A nanobody against a putative pre-16S rRNA nuclease

A surface that mixes oily side chains with charged ones poses an awkward chemical problem. A binder must cover the nonpolar patches while compensating every polar group that it takes out of water. The site considered here was such a surface, formed by helices, strands and loops of a putative pre-16S rRNA nuclease from Lactobacillus acidophilus.

The target sequence was: MRLLGLDVGSKTVGVAISDELGITAQKLETIQIDETKYNFGMRPLKKLVRQYDVDGFVLGLPKNMDGTSGNSVARSKAYGKRLEEKFNLPVYYSDERLTTIESRRVLIEDAGMHDRKKRKQVIDQMAAVLILQNYLDLHRKD

The starting binder was a nanobody of 114 residues: QVQLVETGGGLVQPGGSLRLSCTASGFTVSFYQVTWYRQAPGKQRELVAVIQVNKDRPNYTDSVRGRFTISRDNTKNMVYLQMNSLKPEDTAVYYCNVEFSFSWGQGTQVTVSS

Folding the sequences together gives this model.
């Protein structure tokens, strides 16, 4: 079962892919979007769905520190509806915890990348990976 | 520059052993999930083993469980794949990769032949 993890932003969608056994998530690409022109990245996603025989999507649901939903949650859910309508594939949601993401980010910034210019790029690229990996870890049978 | 390089492949007889190495440059390997994949001629690349961050044990595909061991040496910034009890079915090019990249190296050829 192959899943795409999606980090939906206002200008980009970060994409990660699972292995065929659903154990590990890995960065795949970043899609440029433009909500003001109704460009939600469906054409690049269609190509990926066909290329990798994708069975479903995982979107992140970021939460505020006080536990309330924000504009980012609404954006993710609206994008999820578009995916269901376009692909007729299941869409799952992964609850992102700020402290977990921040812990990984701090480690990367302090010691993870030797080249300072690459630190921000890698941190941004890992958002979709962390969303998908968290889902895989919580839904793996063992 | 960020790079992973695979070494240690070779020709061995069935039942033999090899140790593959994955050398990381430009980043500290212990902070990331690292995966070994393999690809036999005419087949798709498949998962072999994964060593994860903050997990007590690695994971393996069923066909290698009990025969292969993934490990990490933080002082050398390397990840290893120890392959024991090798079978002809293990013949493939082996690749290592890190979670933030989908960029394959040259890999290292493992050939198990009588």
């Amino acid at each position: 079962m192959r899943l795409l993890g999606l980090d939906v932003g206002s200008k980009t969608v970060g994409v990660a892919i699972s292995d065929e056994l659903g154990i590990t998530a890995q960065k795949l690409e970043t899609i440029q979007i433009d909500e003001t022109k109704y460009n939600f990245g469906m054409r690049p996603l269609k190509k990926l769905v066909r290329q990798y025989d994708v069975d479903g999507f995982v979107l992140g649901l970021p939460k505020n520190m006080d536990g309330t939903s924000g504009n980012s949650v609404a954006r993710s859910k609206a994008y999820g509806k578009r995916l269901e309508e376009k692909f007729n594939l299941p869409v799952y949601y992964s609850d992102e915890r700020l402290t977990t993401i921040e812990s990984r980010r701090v480690l990367i910034e302090d010691a993870g990348m030797h080249d300072r210019k690459k630190r921000k790029q890698v941190i941004d690229q890992m958002a979709a990976v962390l969303i998908l990996q968290n889902y895989l870890d919580l839904h793996r049978k063992d | 520059q960020v790079q992973l390089v695979e070494t240690g492949g070779g020709l061995v007889q069935p039942g033999g052993s090899l140790r593959l190495s994955c050398t990381a440059s430009g980043f500290t390997v212990s902070f990331y999930q690292v995966t070994w994949y393999r690809q036999a001629p005419g087949k798709q690349r498949e998962l072999v083993a994964v060593i994860q961050v903050n997990k007590d044990r690695p994971n393996y595909t069923d066909s290698v469980r009990g025969r292969f061991t993934i490990s990490r040496d933080n002082t050398k910034n390397m990840v290893y794949l120890q392959m024991n009890s090798l079978k002809p079915e293990d013949t493939a090019v082996y690749y290592c990769n890190v979670e933030f990249s989908f960029s394959w190296g040259q890999g290292t050829q493992v050939t198990v032949s009588s």

Every structure and outcome here was computed, and none was confirmed by experiment. Numbering runs sequentially along each chain, without an antibody scheme. All mutations were in the binder, and each candidate was built on and compared with the current lead, initially the starting design.

The first candidate combined Y32Q and R57Y. Y32, in CDR1, lay against the target's I108, G112 and M113 and hydrogen-bonded to the G112 backbone, while R57, in CDR2, had no steady partner. The pair was predicted to be severely damaging. The binder shifted, Q32 only grazed the target's L107, Y57 found no partner, and nearby contacts with the target's M113 and H114 disappeared. Losing the ring at 32 was a plausible cause, though it was not tested alone.

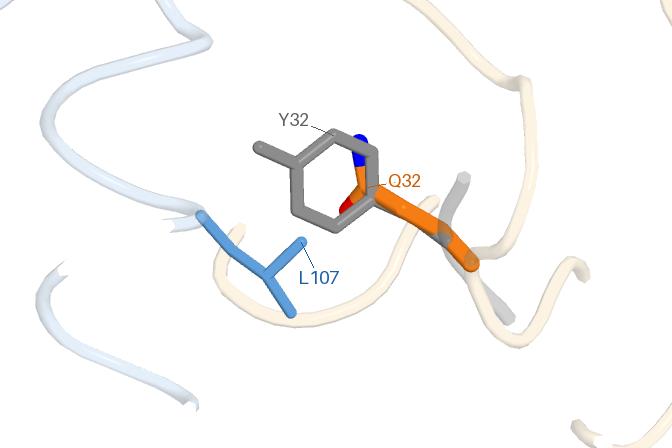
Y32Q near the target's L107, with the old side chain in gray, the new one in orange and target residues in blue. In every panel, a dashed line is a polar contact in that particular model; the text goes by what most predictions agree on, which may be fewer bonds.

Next came G26A with V53A. G26, in CDR1, shared a backbone hydrogen bond with the target's H114, and V53, in CDR2, rested against its R104. Together they were predicted to be very damaging, and the binder could not be placed reliably. Alanine may have restricted a backbone that needed glycine, or offered too little surface at 53.

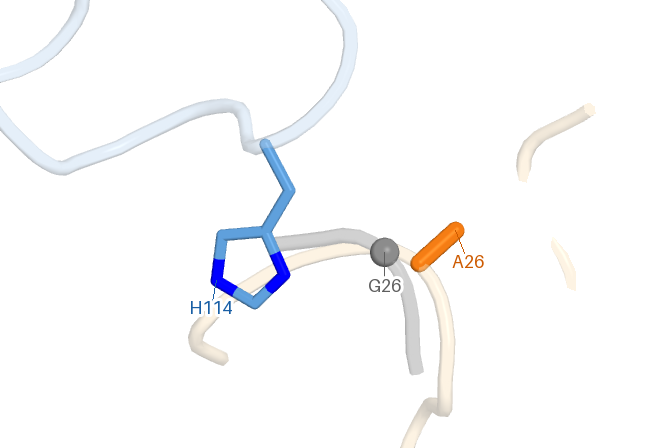
G26A beside the target's H114.

S101L altered a CDR3 serine whose backbone hydrogen-bonded to the target's Q26. The prediction was strongly damaging, with no dependable binding arrangement. Leucine has the same backbone groups, so the contact did not explain this; the larger side chain perhaps disturbed the loop.

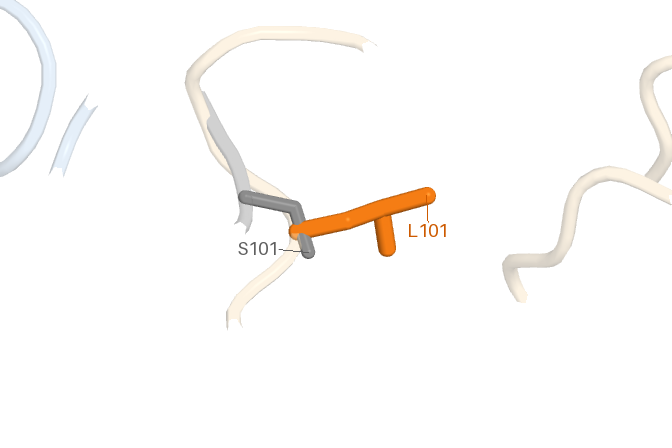
S101L, with no target residue close enough to be drawn.

F27R and Y32L replaced CDR1 rings that both touched the target's M113, with Y32 also reaching I108 and G112. This candidate was predicted to be highly damaging, and its position on the target became uncertain. A charge and a shorter aliphatic side chain may have covered this nonpolar patch poorly, but their effects could not be separated.

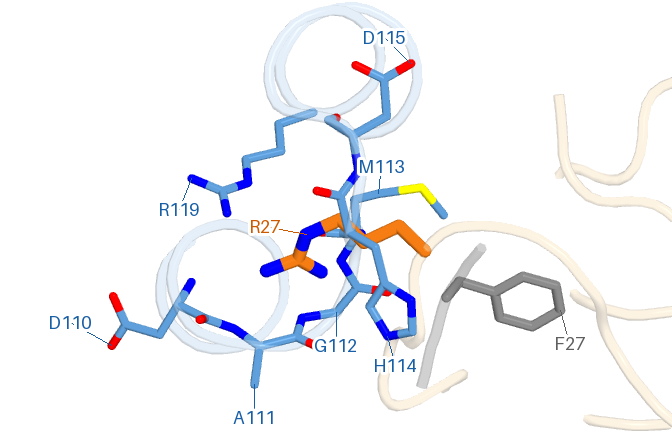
F27R by the target's D110 to D115 stretch and R119.

Another candidate paired T35V with N97Y. T35, in CDR1, brushed the target's T24, and N97, in CDR3, hydrogen-bonded to its Q26. The combination was predicted to be severely damaging and yielded no trustworthy complex. Either removing a hydroxyl or inserting a large ring could have upset this polar region.

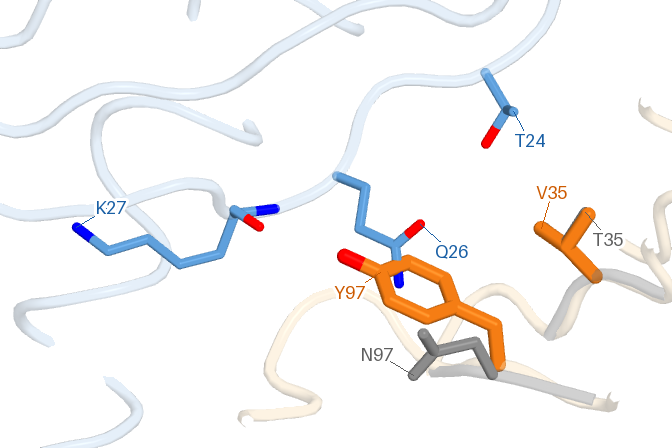
N97Y and T35V near the target's T24, Q26 and K27.

E99Q neutralized a CDR3 glutamate that formed a salt bridge with the target's R104, shared a backbone hydrogen bond with K27 and lay against M126 and V129. Alone, it was predicted to be very damaging, leaving the binding mode unresolved. Since glutamine has almost the same shape, the charge was probably what mattered.

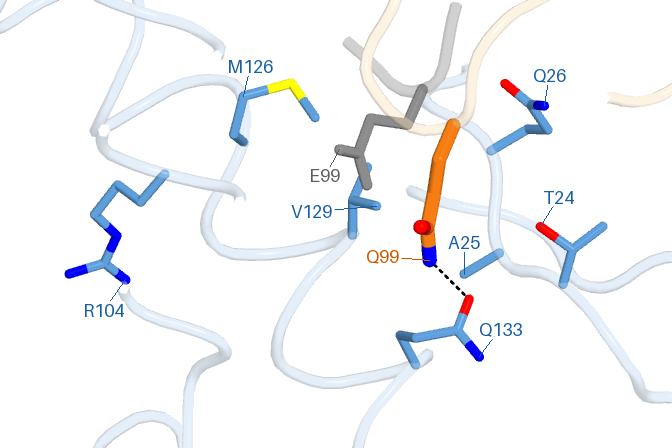
E99Q among target residues including Q26, R104, M126 and V129.

T28D was then tried with F102A. T28, in CDR1, made hydrogen bonds to the target's A111, G112 and H114, while F102, in CDR3, touched its L28. The pair was predicted to be advantageous and became the current lead. A102 nestled against the target's K27 and L28, and the binder's Y32 reached V122, although D28 had no steady partner and Y32 lost its bond to G112. A smaller residue at 102 may have let CDR3 settle against the target strand, but this candidate alone could not assign the credit.

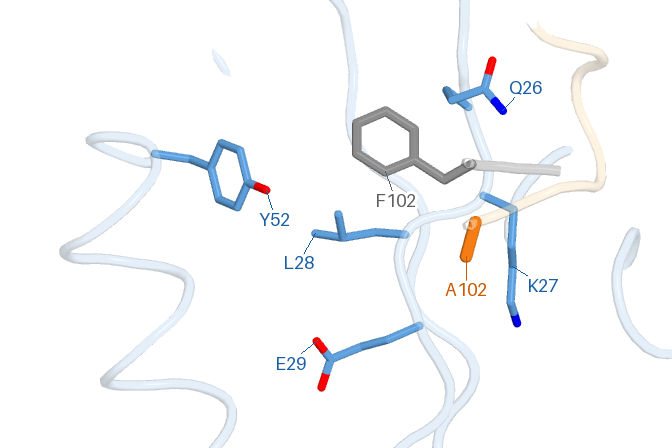
F102A beside the target's Q26 to E29 stretch and Y52.

F27I changed a ring that now only skimmed the target's H114. It was predicted to be strongly damaging, with no reliable placement. So faint a contact could hardly account for that, and the phenylalanine may instead have supported the shape of CDR1.

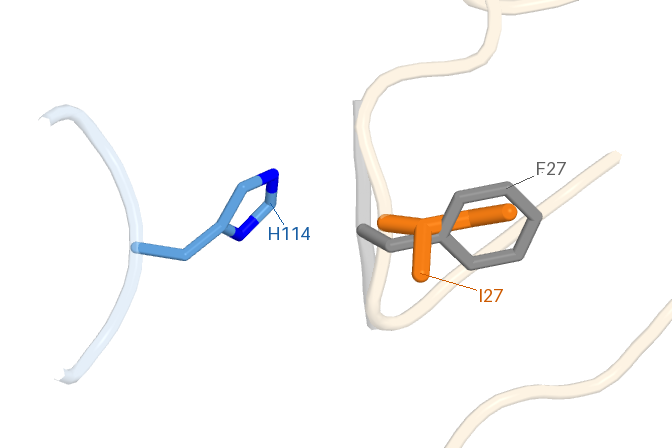
F27I near the target's H114.

V53P and F100L followed. V53 was in marginal contact with the target's R104, and F100, in CDR3, lay against its V122 and M126. The two were predicted to be highly damaging, and no convincing complex emerged. Proline might have distorted CDR2, or leucine might have fitted the helical surface less well.

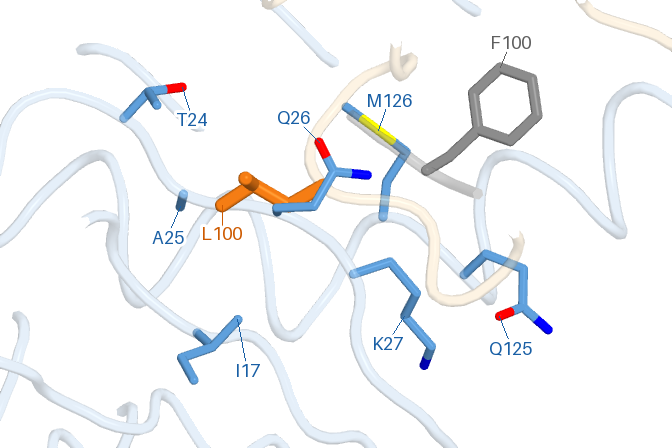
F100L with target residues including Q26, K27, Q125 and M126.

A102F put phenylalanine back where alanine touched the target's K27 and L28, keeping D28. The reversal was predicted to be severely damaging, and the binder lost its defined position. With D28 present, then, alanine was clearly preferred, perhaps for lack of room, even though the starting design had accommodated the ring.

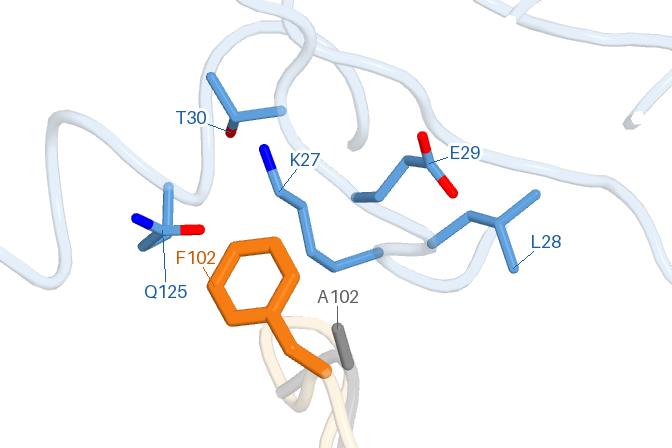
A102F beside the target's K27 to T30 stretch and Q125.

F100L was also combined with S101L, changing both the ring against the target's V122 and M126 and the serine whose backbone bonded to Q26. The predicted effect was very damaging, with no settled arrangement. S101L had already fared badly alone, so this said little about position 100.

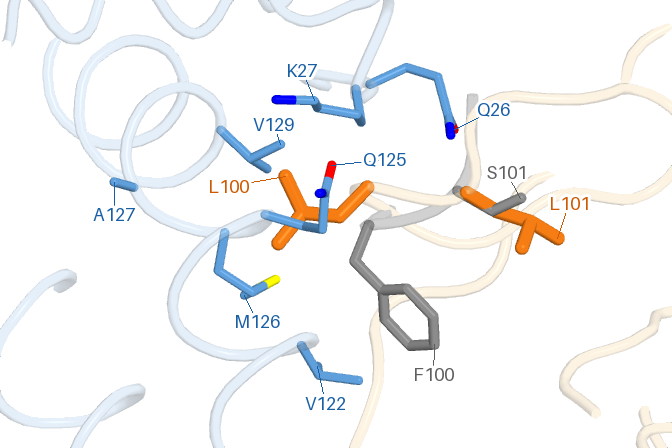
F100L and S101L near target residues including Q26, V122 and M126.

F100L by itself isolated that ring's contact with the target's V122 and M126. It was predicted to be strongly damaging, and the complex was again uncertain. Being nonpolar was evidently insufficient; the broad, flat face of phenylalanine probably mattered.

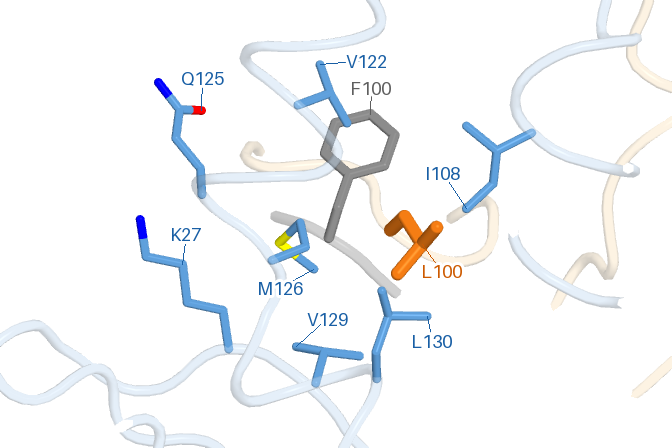
F100L among target residues including I108, V122, M126 and V129.

V53Y enlarged the valine that sat at the edge of the target's R104. For this mutation the prediction was highly damaging, without a credible placement. Tyrosine may have crowded the arginine. Alanine and proline had appeared only in damaging pairs, so the preference for valine could not be reduced to size alone.

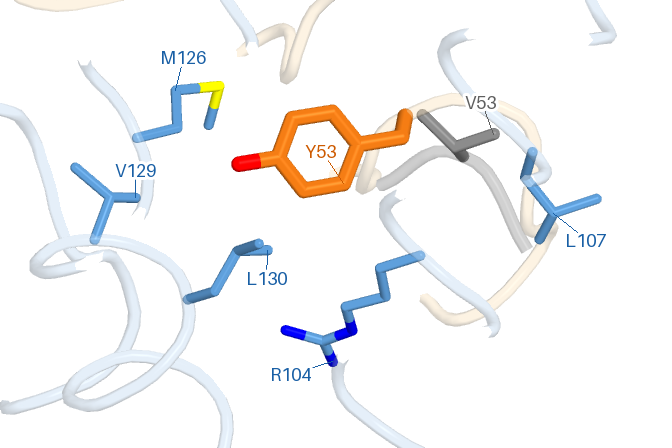
V53Y near the target's R104, L107, M126, V129 and L130.

E99L put a hydrocarbon in place of the glutamate that paired with the target's R104, touched M126 and V129, and made backbone bonds to Q26 and K27. It was predicted to be severely damaging, and no binding mode could be trusted. Leucine, like glutamine, cannot form the salt bridge, which strengthened the case for a negative charge here.

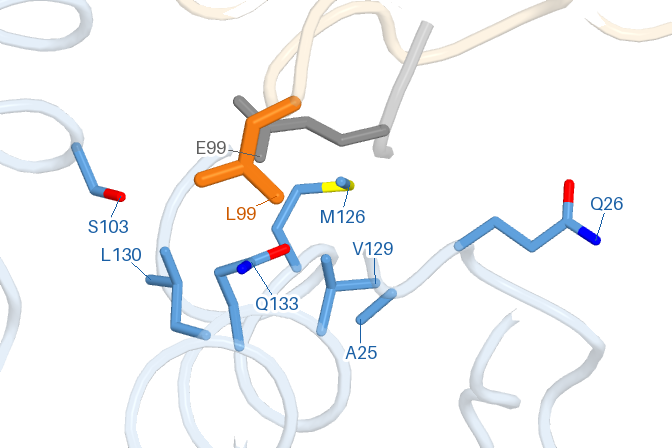
E99L with target residues including Q26, M126, V129 and Q133.

F31Y added a hydroxyl to a CDR1 ring that touched the target's L107 and A111, at a position whose backbone bonded to R104. This was predicted to be advantageous, and it was carried into the current lead. Y31 kept the same contacts, while the framework residue Y37 regained a hydrogen bond to the target's Q26. The hydroxyl had no evident partner, so local contacts did not explain the gain.

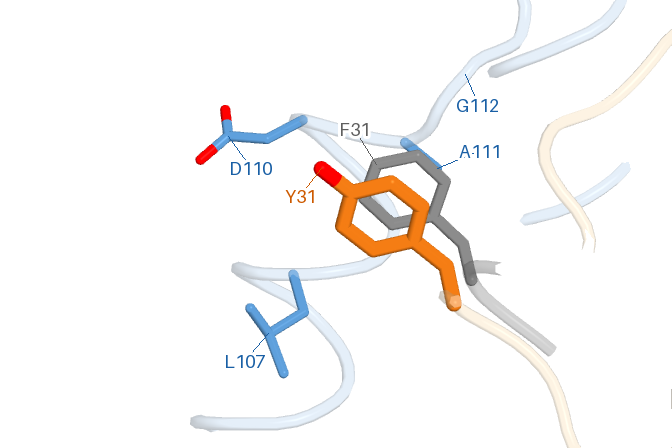
F31Y beside the target's L107, D110, A111 and G112.

K55E came with V98N. K55, in CDR2, formed a salt bridge with the target's D137 while sitting near the like-charged R140, and the backbone of V98, in CDR3, bonded to Q26. The pair was predicted to be very damaging. N98 kept its backbone bond, but E55 had no steady partner, and the binder's Y32 and E99 lost touch with the target's V122 and M126, respectively. The broken salt bridge was a likely contributor, though V98N may also have unsettled CDR3.

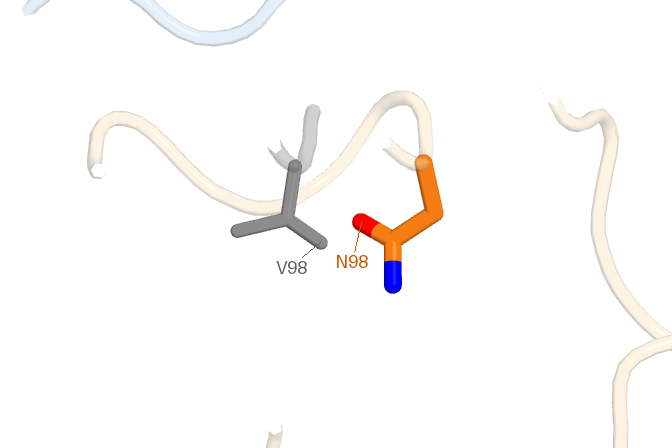
V98N, with no target residue near enough to be shown.

D28I and Q52R were tested together. In the current lead, D28 shared a backbone bond with the target's G112, and Q52, in CDR2, lightly touched I23, Q133, D137 and R140. They were predicted to be tolerated, with essentially no change, and were not kept. I28 retained the backbone bond and met the target's H114. R52 bonded to the target's I23 backbone and formed a salt bridge with D137, but repulsion from R140 may have offset those gains.

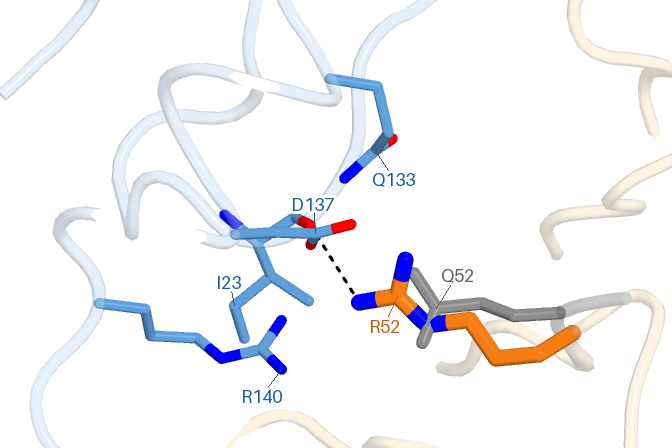
Q52R among the target's I23, Q133, D137 and R140.

Y32F removed the hydroxyl from the ring lying against the target's I108 and V122. The mutation was predicted to be advantageous, and this candidate became the current lead. F32 kept those contacts and added the target's A111. The hydroxyl had already lost its bond to G112, so a plain ring probably suited these nonpolar surroundings better.

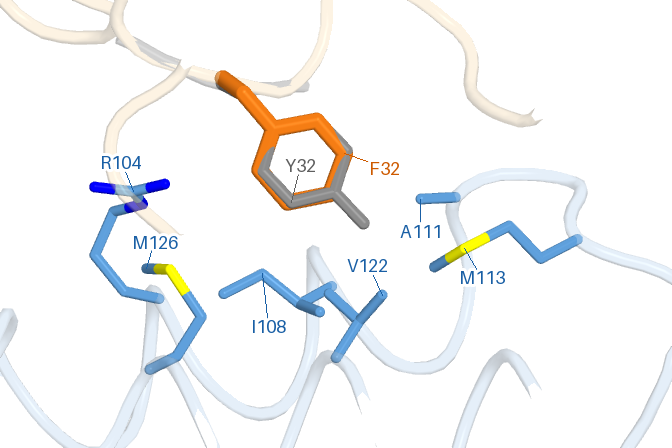
Y32F among target residues including I108, A111, M113 and V122.

That candidate was the best overall. It carried T28D, F31Y, Y32F and F102A, had a confidently modelled interface, and was predicted to be far better than the start.

Its sequence was: QVQLVETGGGLVQPGGSLRLSCTASGFDVSYFQVTWYRQAPGKQRELVAVIQVNKDRPNYTDSVRGRFTISRDNTKNMVYLQMNSLKPEDTAVYYCNVEFSASWGQGTQVTVSS

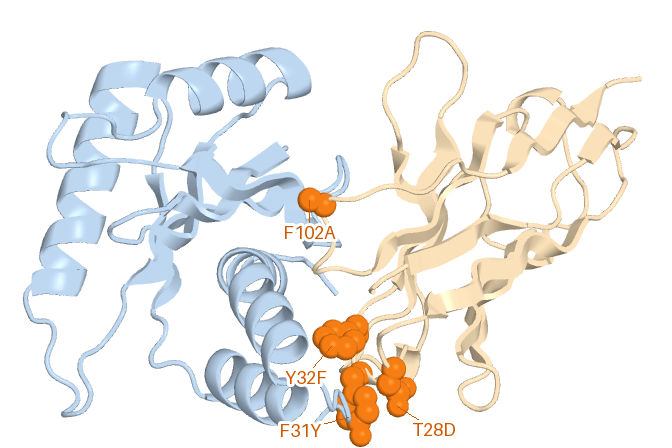
The final complex, with the target in pale blue, the binder in pale orange and the side chains that differ from the start as orange spheres.

For this target, the predictions favored a CDR3 whose backbone ran along the target's Q26 and K27, with glutamate at 99 facing R104, phenylalanine at 100 against V122 and M126, serine at 101 and, at least alongside D28, alanine at 102. In CDR1 they favored phenylalanine at 27, tyrosine at 31 and phenylalanine at 32, the last covering the target's I108, A111 and V122. In CDR2 they favored keeping valine at 53 and, less certainly, lysine at 55 opposite the target's D137, while positions 28 and 52 appeared more forgiving. The changes they argued against were neutralizing position 99, replacing the rings at 27 or 100 with branched aliphatic side chains, and adding bulk at 53, 101 or 102.